The target was an addiction module toxin of the HicA family, from an unclassified Nitrospira. The site lay across a helix and neighbouring strands, with a few loop residues, and the binder was a nanobody of 121 residues. Every structure and every judgement of binding here was computed, not measured.

Target sequence: MKYRDFLKVLTANGFVEIRQESRHHQFEGYVDGKRRMVTAAYSQPGEDIKPRNLASMIRQSGLPKKLFD

Starting nanobody: EVQLVESGGGVVQPGGSLRLSCAASGFTVSINTMYWYRQAAGIERELIASILNTGTTNYVDSVKGRFTISRDNSENTMYLQMNSLRAEDTGLYYCAAAVLLPSENYVKSYWGQGTLVTVSS

Computed backbone of the complex, before any changes:
């Protein structure tokens, strides 16, 4: 999965980028009545996401894993 | 080019109402997720309401039942109806949007400049 594909799902589910510092992009959303923060570290949106980083970002989001299939 | 312009802020007494507008250009509000944030002096900007591309709305507990987010496709504008305003609602109100840029196959986030709401007795 590439960062651009992950970000399409993330933003479609209520997240917005609130800050960028270098390659660190911070997204904020509202899931099940709670604010969530997701940090995505990439330089270009076409980069592949390492499986460990994908799992971490999905966990941070609080969104169901199935949305990112 | 994508732009978001907020308006409708002002000074209002406690218990009063205001309707904020977020006029969008360069994208269609009905098919993108959009947000309202606010920032009080000395505090981080906080998400208060969102409306998903599907029309589903979400609110933080502190504004539930008092604030209503909506959009008007014919005017390409998002609104925030704020009722029963309190002093703690004072702050700078921002709209934001997550916009799919088809030519880049990428979603980019955009922010307005903010409109000031002051609730004072």
């Amino acid at each position: 999965m590439k960062y651009r594909d992950f970000l399409k799902v993330l933003t479609a589910n209520g997240f917005v980028e609130i800050r960028q510092e270098s390659r660190h992009h911070q997204f904020e959303g509202y899931v099940d009545g709670k604010r969530r923060m997701v940090t995505a570290a990439y330089s270009q949106p076409g980069e592949d996401i390492k499986p460990r980083n994908l799992a971490s970002m999905i966990r941070q989001s609080g969104l169901p894993k199935k949305l990112f299939d | 080019e994508v732009q978001l312009v907020e308006s409708g802020g002002g000074v209002v007494q406690p218990g009063g109402s205001l309707r904020l507008s977020c006029a969008a250009s360069g994208f269609t509000v009905s098919i993108n997720t959009m947000y309202w944030y606010r920032q009080a002096a000395g505090i981080e900007r906080e998400l208060i309401a969102s409306i998903l591309n599907t029309g589903t709305t979400n609110y933080v507990d502190s504004v539930k039942g008092r604030f209503t987010i909506s959009r008007d496709n014919s005017e390409n504008t998002m609104y925030l109806q704020m009722n029963s305003l309190r002093a703690e609602d004072t702050g700078l109100y921002y709209c934001a949007a997550a916009v799919l840029l088809p030519s880049e196959n990428y979603v980019k986030s955009y922010w307005g400049q903010g409109t000031l709401v002051t609730v004072s007795s």

Residues are numbered sequentially along each chain, not by an antibody scheme. In the starting model, the nanobody's CDR1 loop sat by target Thr11 and Gly14 to Val16, CDR3 reached Lys8, Thr11, Glu17 and Pro45, and the framework covered strand residues including Ile18, Glu28 and Tyr30. Each design was made from the best one so far, called the parent sequence.

Mutating Thr33 to His in CDR1 was predicted to reduce affinity relative to the parent sequence. The threonine had hydrogen-bonded to the backbone of target Thr11. With histidine, the nanobody could not be placed confidently, perhaps because the ring needed too much room.

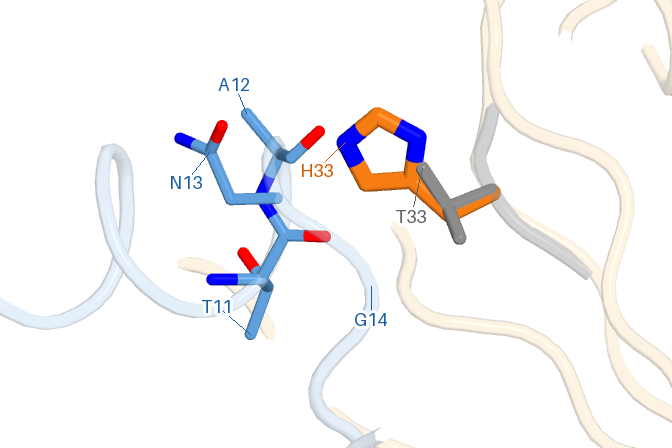
Thr33 to His is overlaid on the parent pose near target Thr11 to Gly14, with the old side chain gray, the new one orange and the target blue. In every panel, a dashed line is a polar contact in that particular model; a bond that most other predictions lack is treated as absent in the text.

Next came Asn105 to Ile in CDR3, and the prediction was weaker binding. Asparagine had made a hydrogen bond to target Lys8, which a hydrocarbon side chain cannot do. No reliable pose emerged, so the cause remained uncertain.

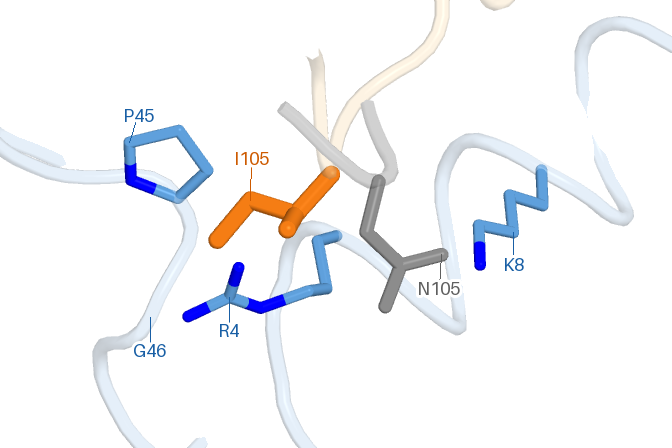
Asn105 to Ile is overlaid on the parent pose near target Arg4, Lys8 and Pro45.

For Tyr35 to Phe in CDR1, modelled binding was far stronger than that of the parent sequence. Both rings lay against target Gly14, Phe15 and Val16. Removing the hydroxyl cost a hydrogen bond to the Phe15 backbone, while binder Leu52 gained contact with target Asn13. A polar group must shed water to enter an interface, and this bond may not have repaid that cost. The design became the parent sequence.

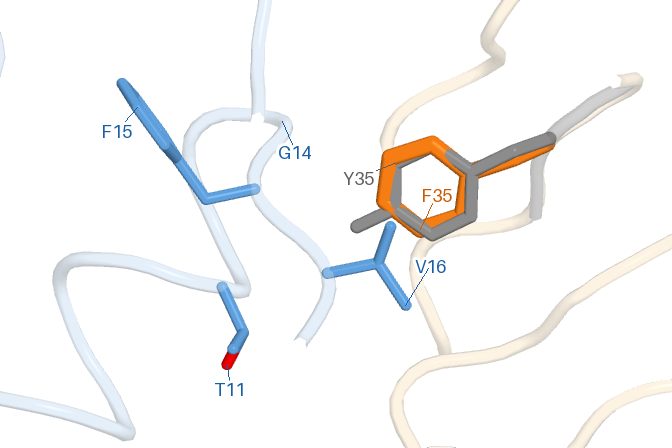
Tyr35 to Phe is shown with target Thr11, Gly14, Phe15 and Val16.

Ser109 to Leu in CDR3 was predicted to reduce affinity sharply. Serine had rested against target Glu17 and hydrogen-bonded to its backbone. Leucine found no lasting contact and the nanobody bound in a different pose, suggesting that the small polar residue had helped align it with the strand.

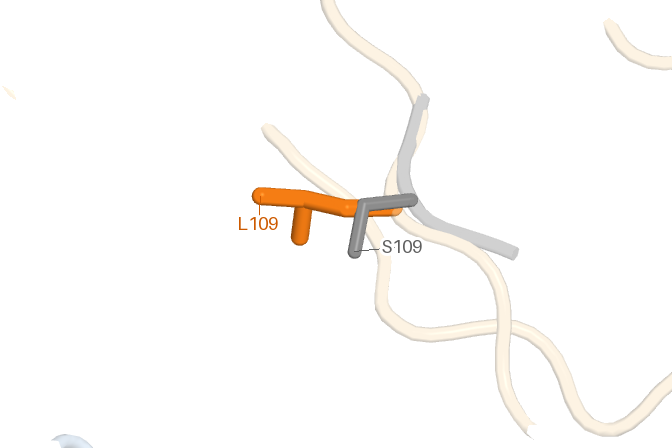
Ser109 to Leu is shown with the two binders overlaid and no target residue near enough to draw.

With Thr33 to Leu, the computed result was much weaker binding. In the parent sequence, threonine touched target Gly14 as well as bonding to the Thr11 backbone. Leucine gave no trustworthy pose, and its bulk plausibly did not fit so near the target's main chain.

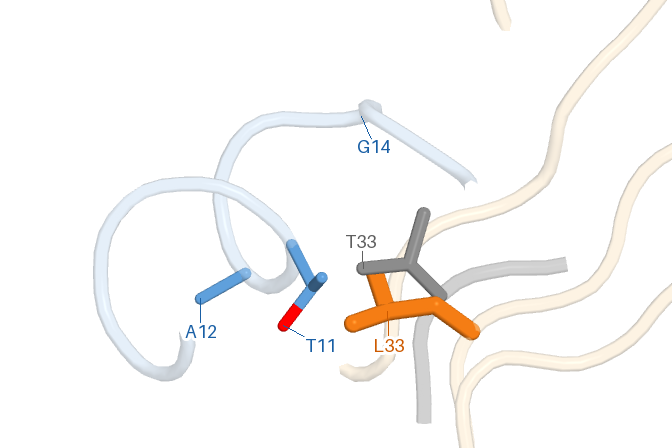
Thr33 to Leu appears beside target Thr11, Ala12 and Gly14.

The design carrying Val107 to His in CDR3 was expected to bind far more weakly than the parent sequence. Histidine kept valine's packing against target Lys8 and Thr11 and added hydrogen bonds to Thr11 and the Lys8 backbone. Some new packing appeared elsewhere, but binder Asn105 and Tyr106 lost their hydrogen bonds to target Lys8 and Tyr42, respectively. The larger ring may have made its own bonds at its neighbours' expense.

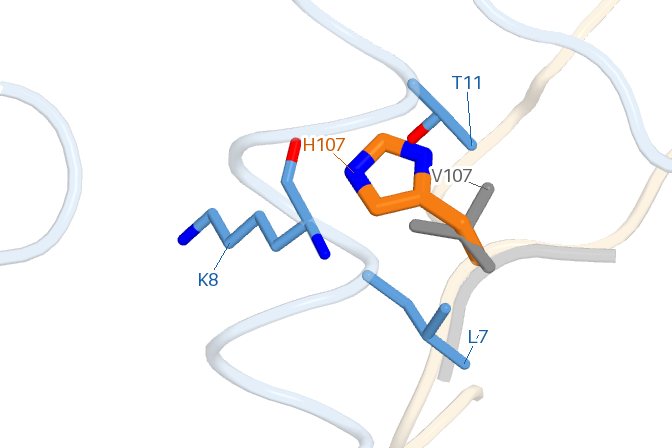
Val107 to His appears beside target Leu7, Lys8 and Thr11.

Leu100 to Arg and Ser109 to Asn, both in CDR3, were together predicted to lower affinity greatly. Leucine had lain against target Lys8, but the pose changed and arginine sat near target Arg19, a like charge. Asparagine bonded to target Glu28 in place of serine's hold on Glu17. Neither mutation could be blamed alone.

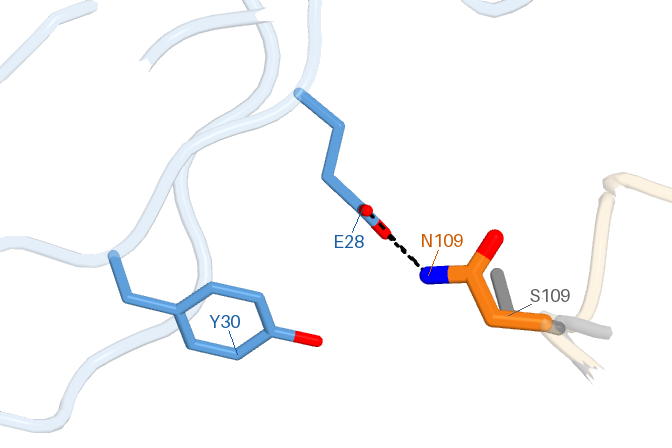
Ser109 to Asn is shown, with the binders overlaid, near target Glu28 and Tyr30.

Then came Asn105 to Thr, with essentially no change in predicted binding. Threonine only grazed target Arg4, and the bond to Lys8 disappeared. Binder Tyr106 traded its bond to target Tyr42 for contact with Arg4, and binder Leu47 reached target Glu28. The Lys8 bond thus seemed dispensable, so its loss alone probably did not explain the isoleucine result. The parent sequence was kept.

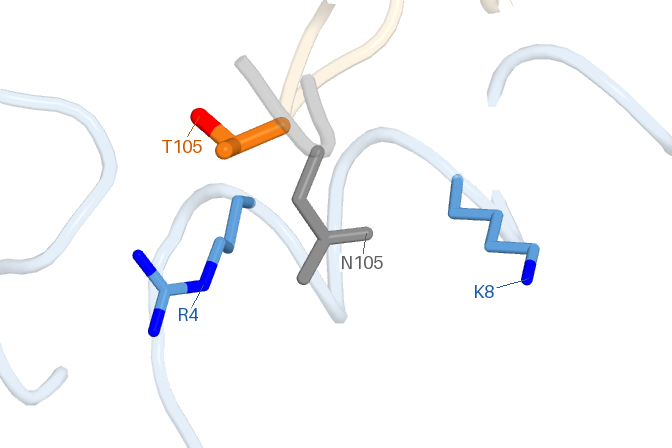
Asn105 to Thr is drawn with target Arg4 and Lys8.

For Thr33 to Ala, modelled binding was on par with that of the parent sequence, which again stayed in place. Alanine lost the hydrogen bond and only brushed target Thr11, while binder Val60 lost contact with target Tyr30. Staying small apparently mattered more here than making the bond.

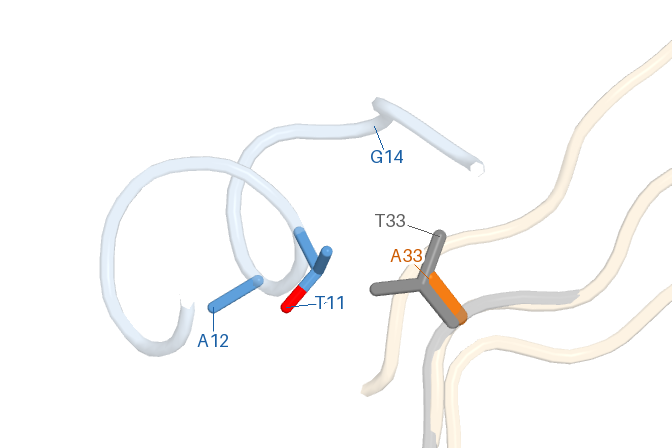
Thr33 to Ala is drawn with target Thr11, Ala12 and Gly14.

Thr33 to Pro with Phe35 to Tyr was predicted to cut affinity steeply. Proline, lacking threonine's hydroxyl, made only glancing contact with target Thr11 and Ala12. Tyrosine regained its bond to the target Phe15 backbone, but binder Leu47, Leu52 and Trp111 lost their packing against target Gly29, Asn13 and Val16, respectively. This fitted the earlier preference for phenylalanine, although proline may have contributed.

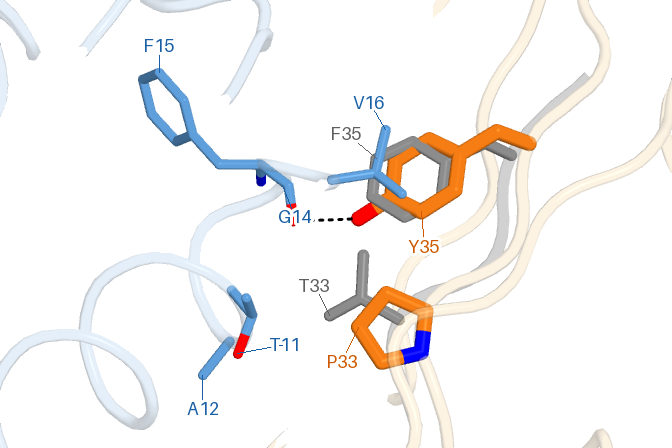
Thr33 to Pro and Phe35 to Tyr are shown with target Thr11, Ala12 and Gly14 to Val16.

The next design carried Thr33 to Phe, and the prediction was much poorer binding. Where threonine had fitted against target Thr11 and Gly14, the aromatic ring left no dependable model of the complex, again suggesting too little space.

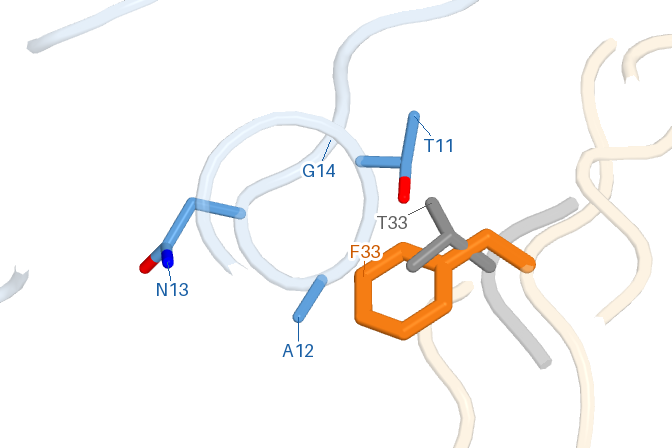
Thr33 to Phe appears beside target Thr11 to Gly14.

With Val107 to Leu, computed binding was far weaker than that of the parent sequence. Valine had nestled against Lys8 and Thr11 on the target helix, whereas the leucine design could not be positioned reliably. Both side chains are hydrophobic, so valine's shorter shape, branched close to the backbone, was probably what suited this spot.

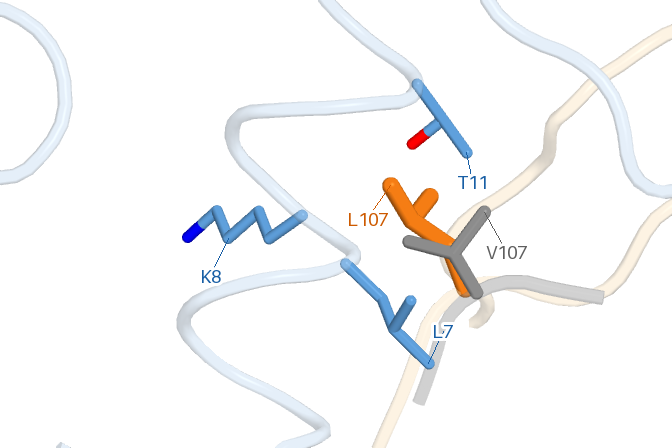
Val107 to Leu is shown with target Leu7, Lys8 and Thr11.

Thr33 to Ser, combined with Tyr106 to Arg in CDR3, was predicted to enhance affinity. Serine kept the bond to the target Thr11 backbone without threonine's contact with Gly14. Arginine stayed against target Pro45 but lacked tyrosine's bond to Tyr42. These contacts did not explain the gain, and neither mutation was tested alone. Both passed into the parent sequence.

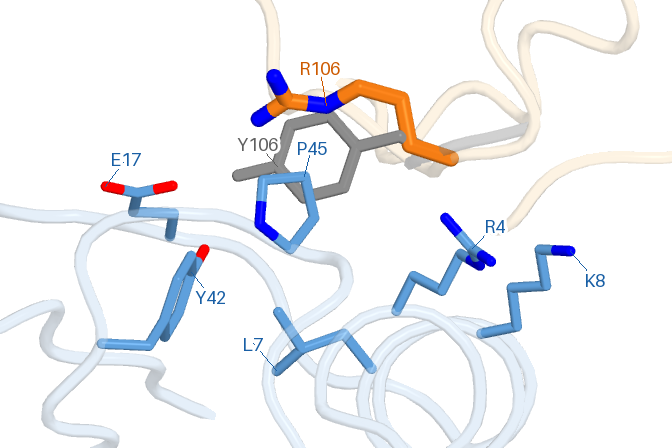
Tyr106 to Arg is shown among target residues including Arg4, Glu17, Tyr42 and Pro45.

Asn58 to Val in CDR2 followed, and the prediction was stronger binding. Asparagine had made no consistent contact, whereas valine packed against target Tyr30, whose ring is a natural partner for a nonpolar side chain. In the framework, Glu46 gained a salt bridge and Leu47 a backbone hydrogen bond, both with target Arg35, while binder Asn105 met target Arg4. The mutation was carried forward.

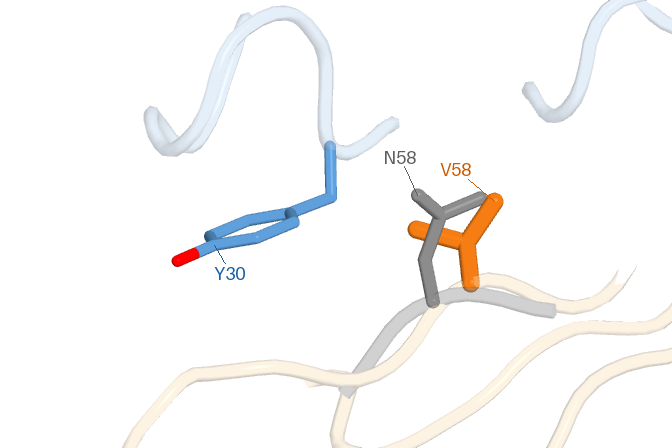
Asn58 to Val is drawn with target Tyr30.

The Ser33 to Tyr design was expected to bind far more weakly than this new parent sequence. Serine had bonded to the target Thr11 backbone, but tyrosine, like the other large residues tried here, produced no convincing pose.

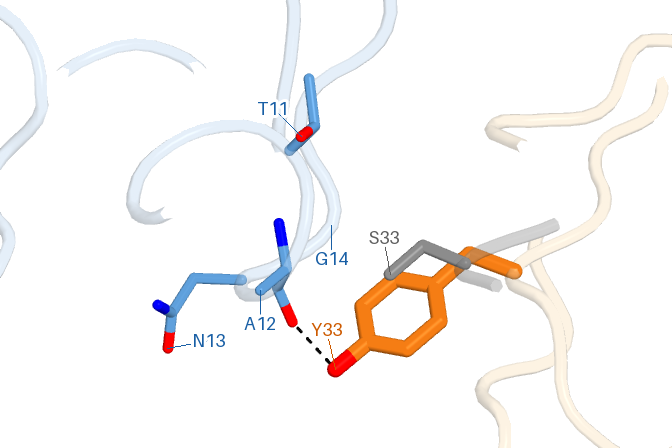
Ser33 to Tyr appears beside target Thr11 to Gly14.

Phe35 to Leu, together with Ala96 to Leu in CDR3, was predicted to reduce affinity greatly. Phenylalanine had covered target Gly14 to Val16, and alanine had just reached Val16. The new complex could not be modelled with confidence, so the loss of the flat ring and possible crowding at position 96 remained untested explanations.

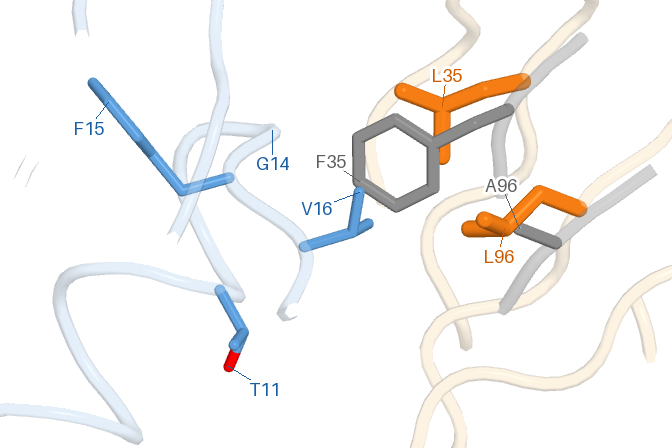
Phe35 to Leu and Ala96 to Leu are shown with target Thr11 and Gly14 to Val16.

Tyr59 to Thr in CDR2 was paired with Leu100 to Lys, and computed binding fell steeply. Position 59 lost its faint contact with target Tyr30. Leucine had rested on target Lys8, but in an altered pose lysine formed a salt bridge with target Glu21 while lying against the positive Arg19. Both designs with a positive charge at position 100 thus shifted pose, though each carried a second mutation.

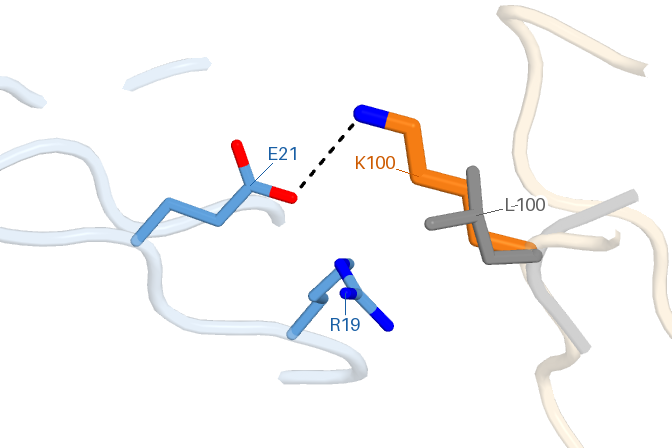
Leu100 to Lys is shown, with the binders overlaid, near target Arg19 and Glu21.

For Leu52 to Ala in CDR2, modelled binding was weaker than that of the parent sequence. Leucine had packed against target Asn13, whereas alanine only skimmed Ala12 and Gly14. Binder Asn53 gained contact with target Ala12, but the framework lost its links to target Arg35 and Gly29. The longer side chain may have helped seat the wider interface.

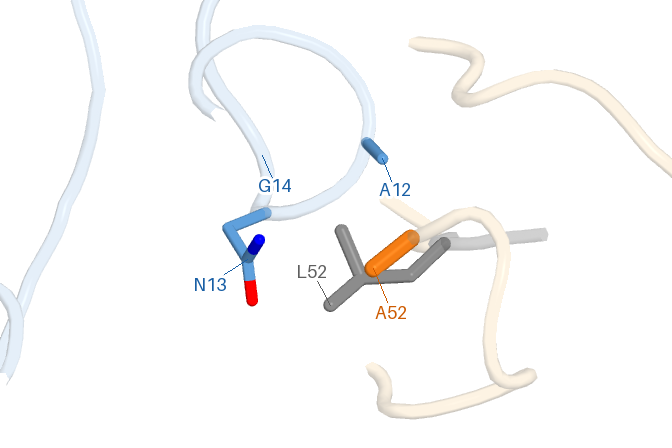
Leu52 to Ala is drawn with target Ala12, Asn13 and Gly14.

Phe35 to Tyr, this time alone, was predicted to reduce affinity sharply. Phenylalanine had lain over target Gly14 to Val16, and restoring the hydroxyl left no reliable pose. This strengthened the inference that the extra polar group was poorly accommodated.

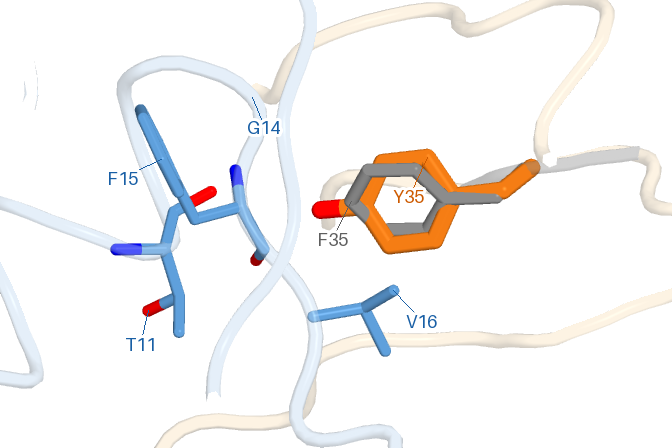
Phe35 to Tyr is overlaid on the parent pose near target Thr11 and Gly14 to Val16.

The best design overall carried Thr33 to Ser, Tyr35 to Phe, Asn58 to Val and Tyr106 to Arg. Its interface was modelled confidently, and its predicted binding was far stronger than that of the starting nanobody.

Final sequence: EVQLVESGGGVVQPGGSLRLSCAASGFTVSINSMFWYRQAAGIERELIASILNTGTTVYVDSVKGRFTISRDNSENTMYLQMNSLRAEDTGLYYCAAAVLLPSENRVKSYWGQGTLVTVSS

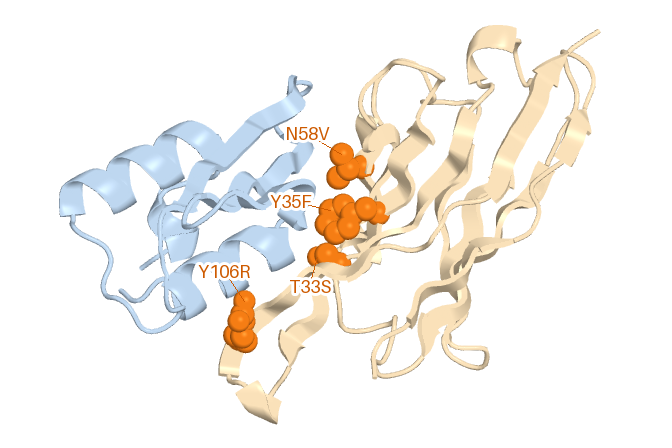
The whole final complex is shown with the target pale blue, the binder pale orange and the mutated side chains as orange spheres.

Taken together, the predictions favored a binder that fitted this target closely, with little reward for extra hydrogen bonds as such. The clearest preference was for phenylalanine at binder position 35, over target Gly14 to Val16. Nonpolar packing was also favored from Val107 on the target helix, Leu52 on Asn13 and Val58 on Tyr30. Position 33 needed a small residue such as serine, threonine or alanine, and position 109 did best with serine bonded to the target Glu17 backbone. Arg106 was favored only as tested, alongside Ser33. Framework residues Tyr37, Glu46, Leu47, Val60 and Trp111 held the target's strands but were never varied. The predictions argued against bulk at 33 or 107, tyrosine at 35, alanine at 52, isoleucine at 105, leucine at 109 and, less certainly, a positive charge at 100.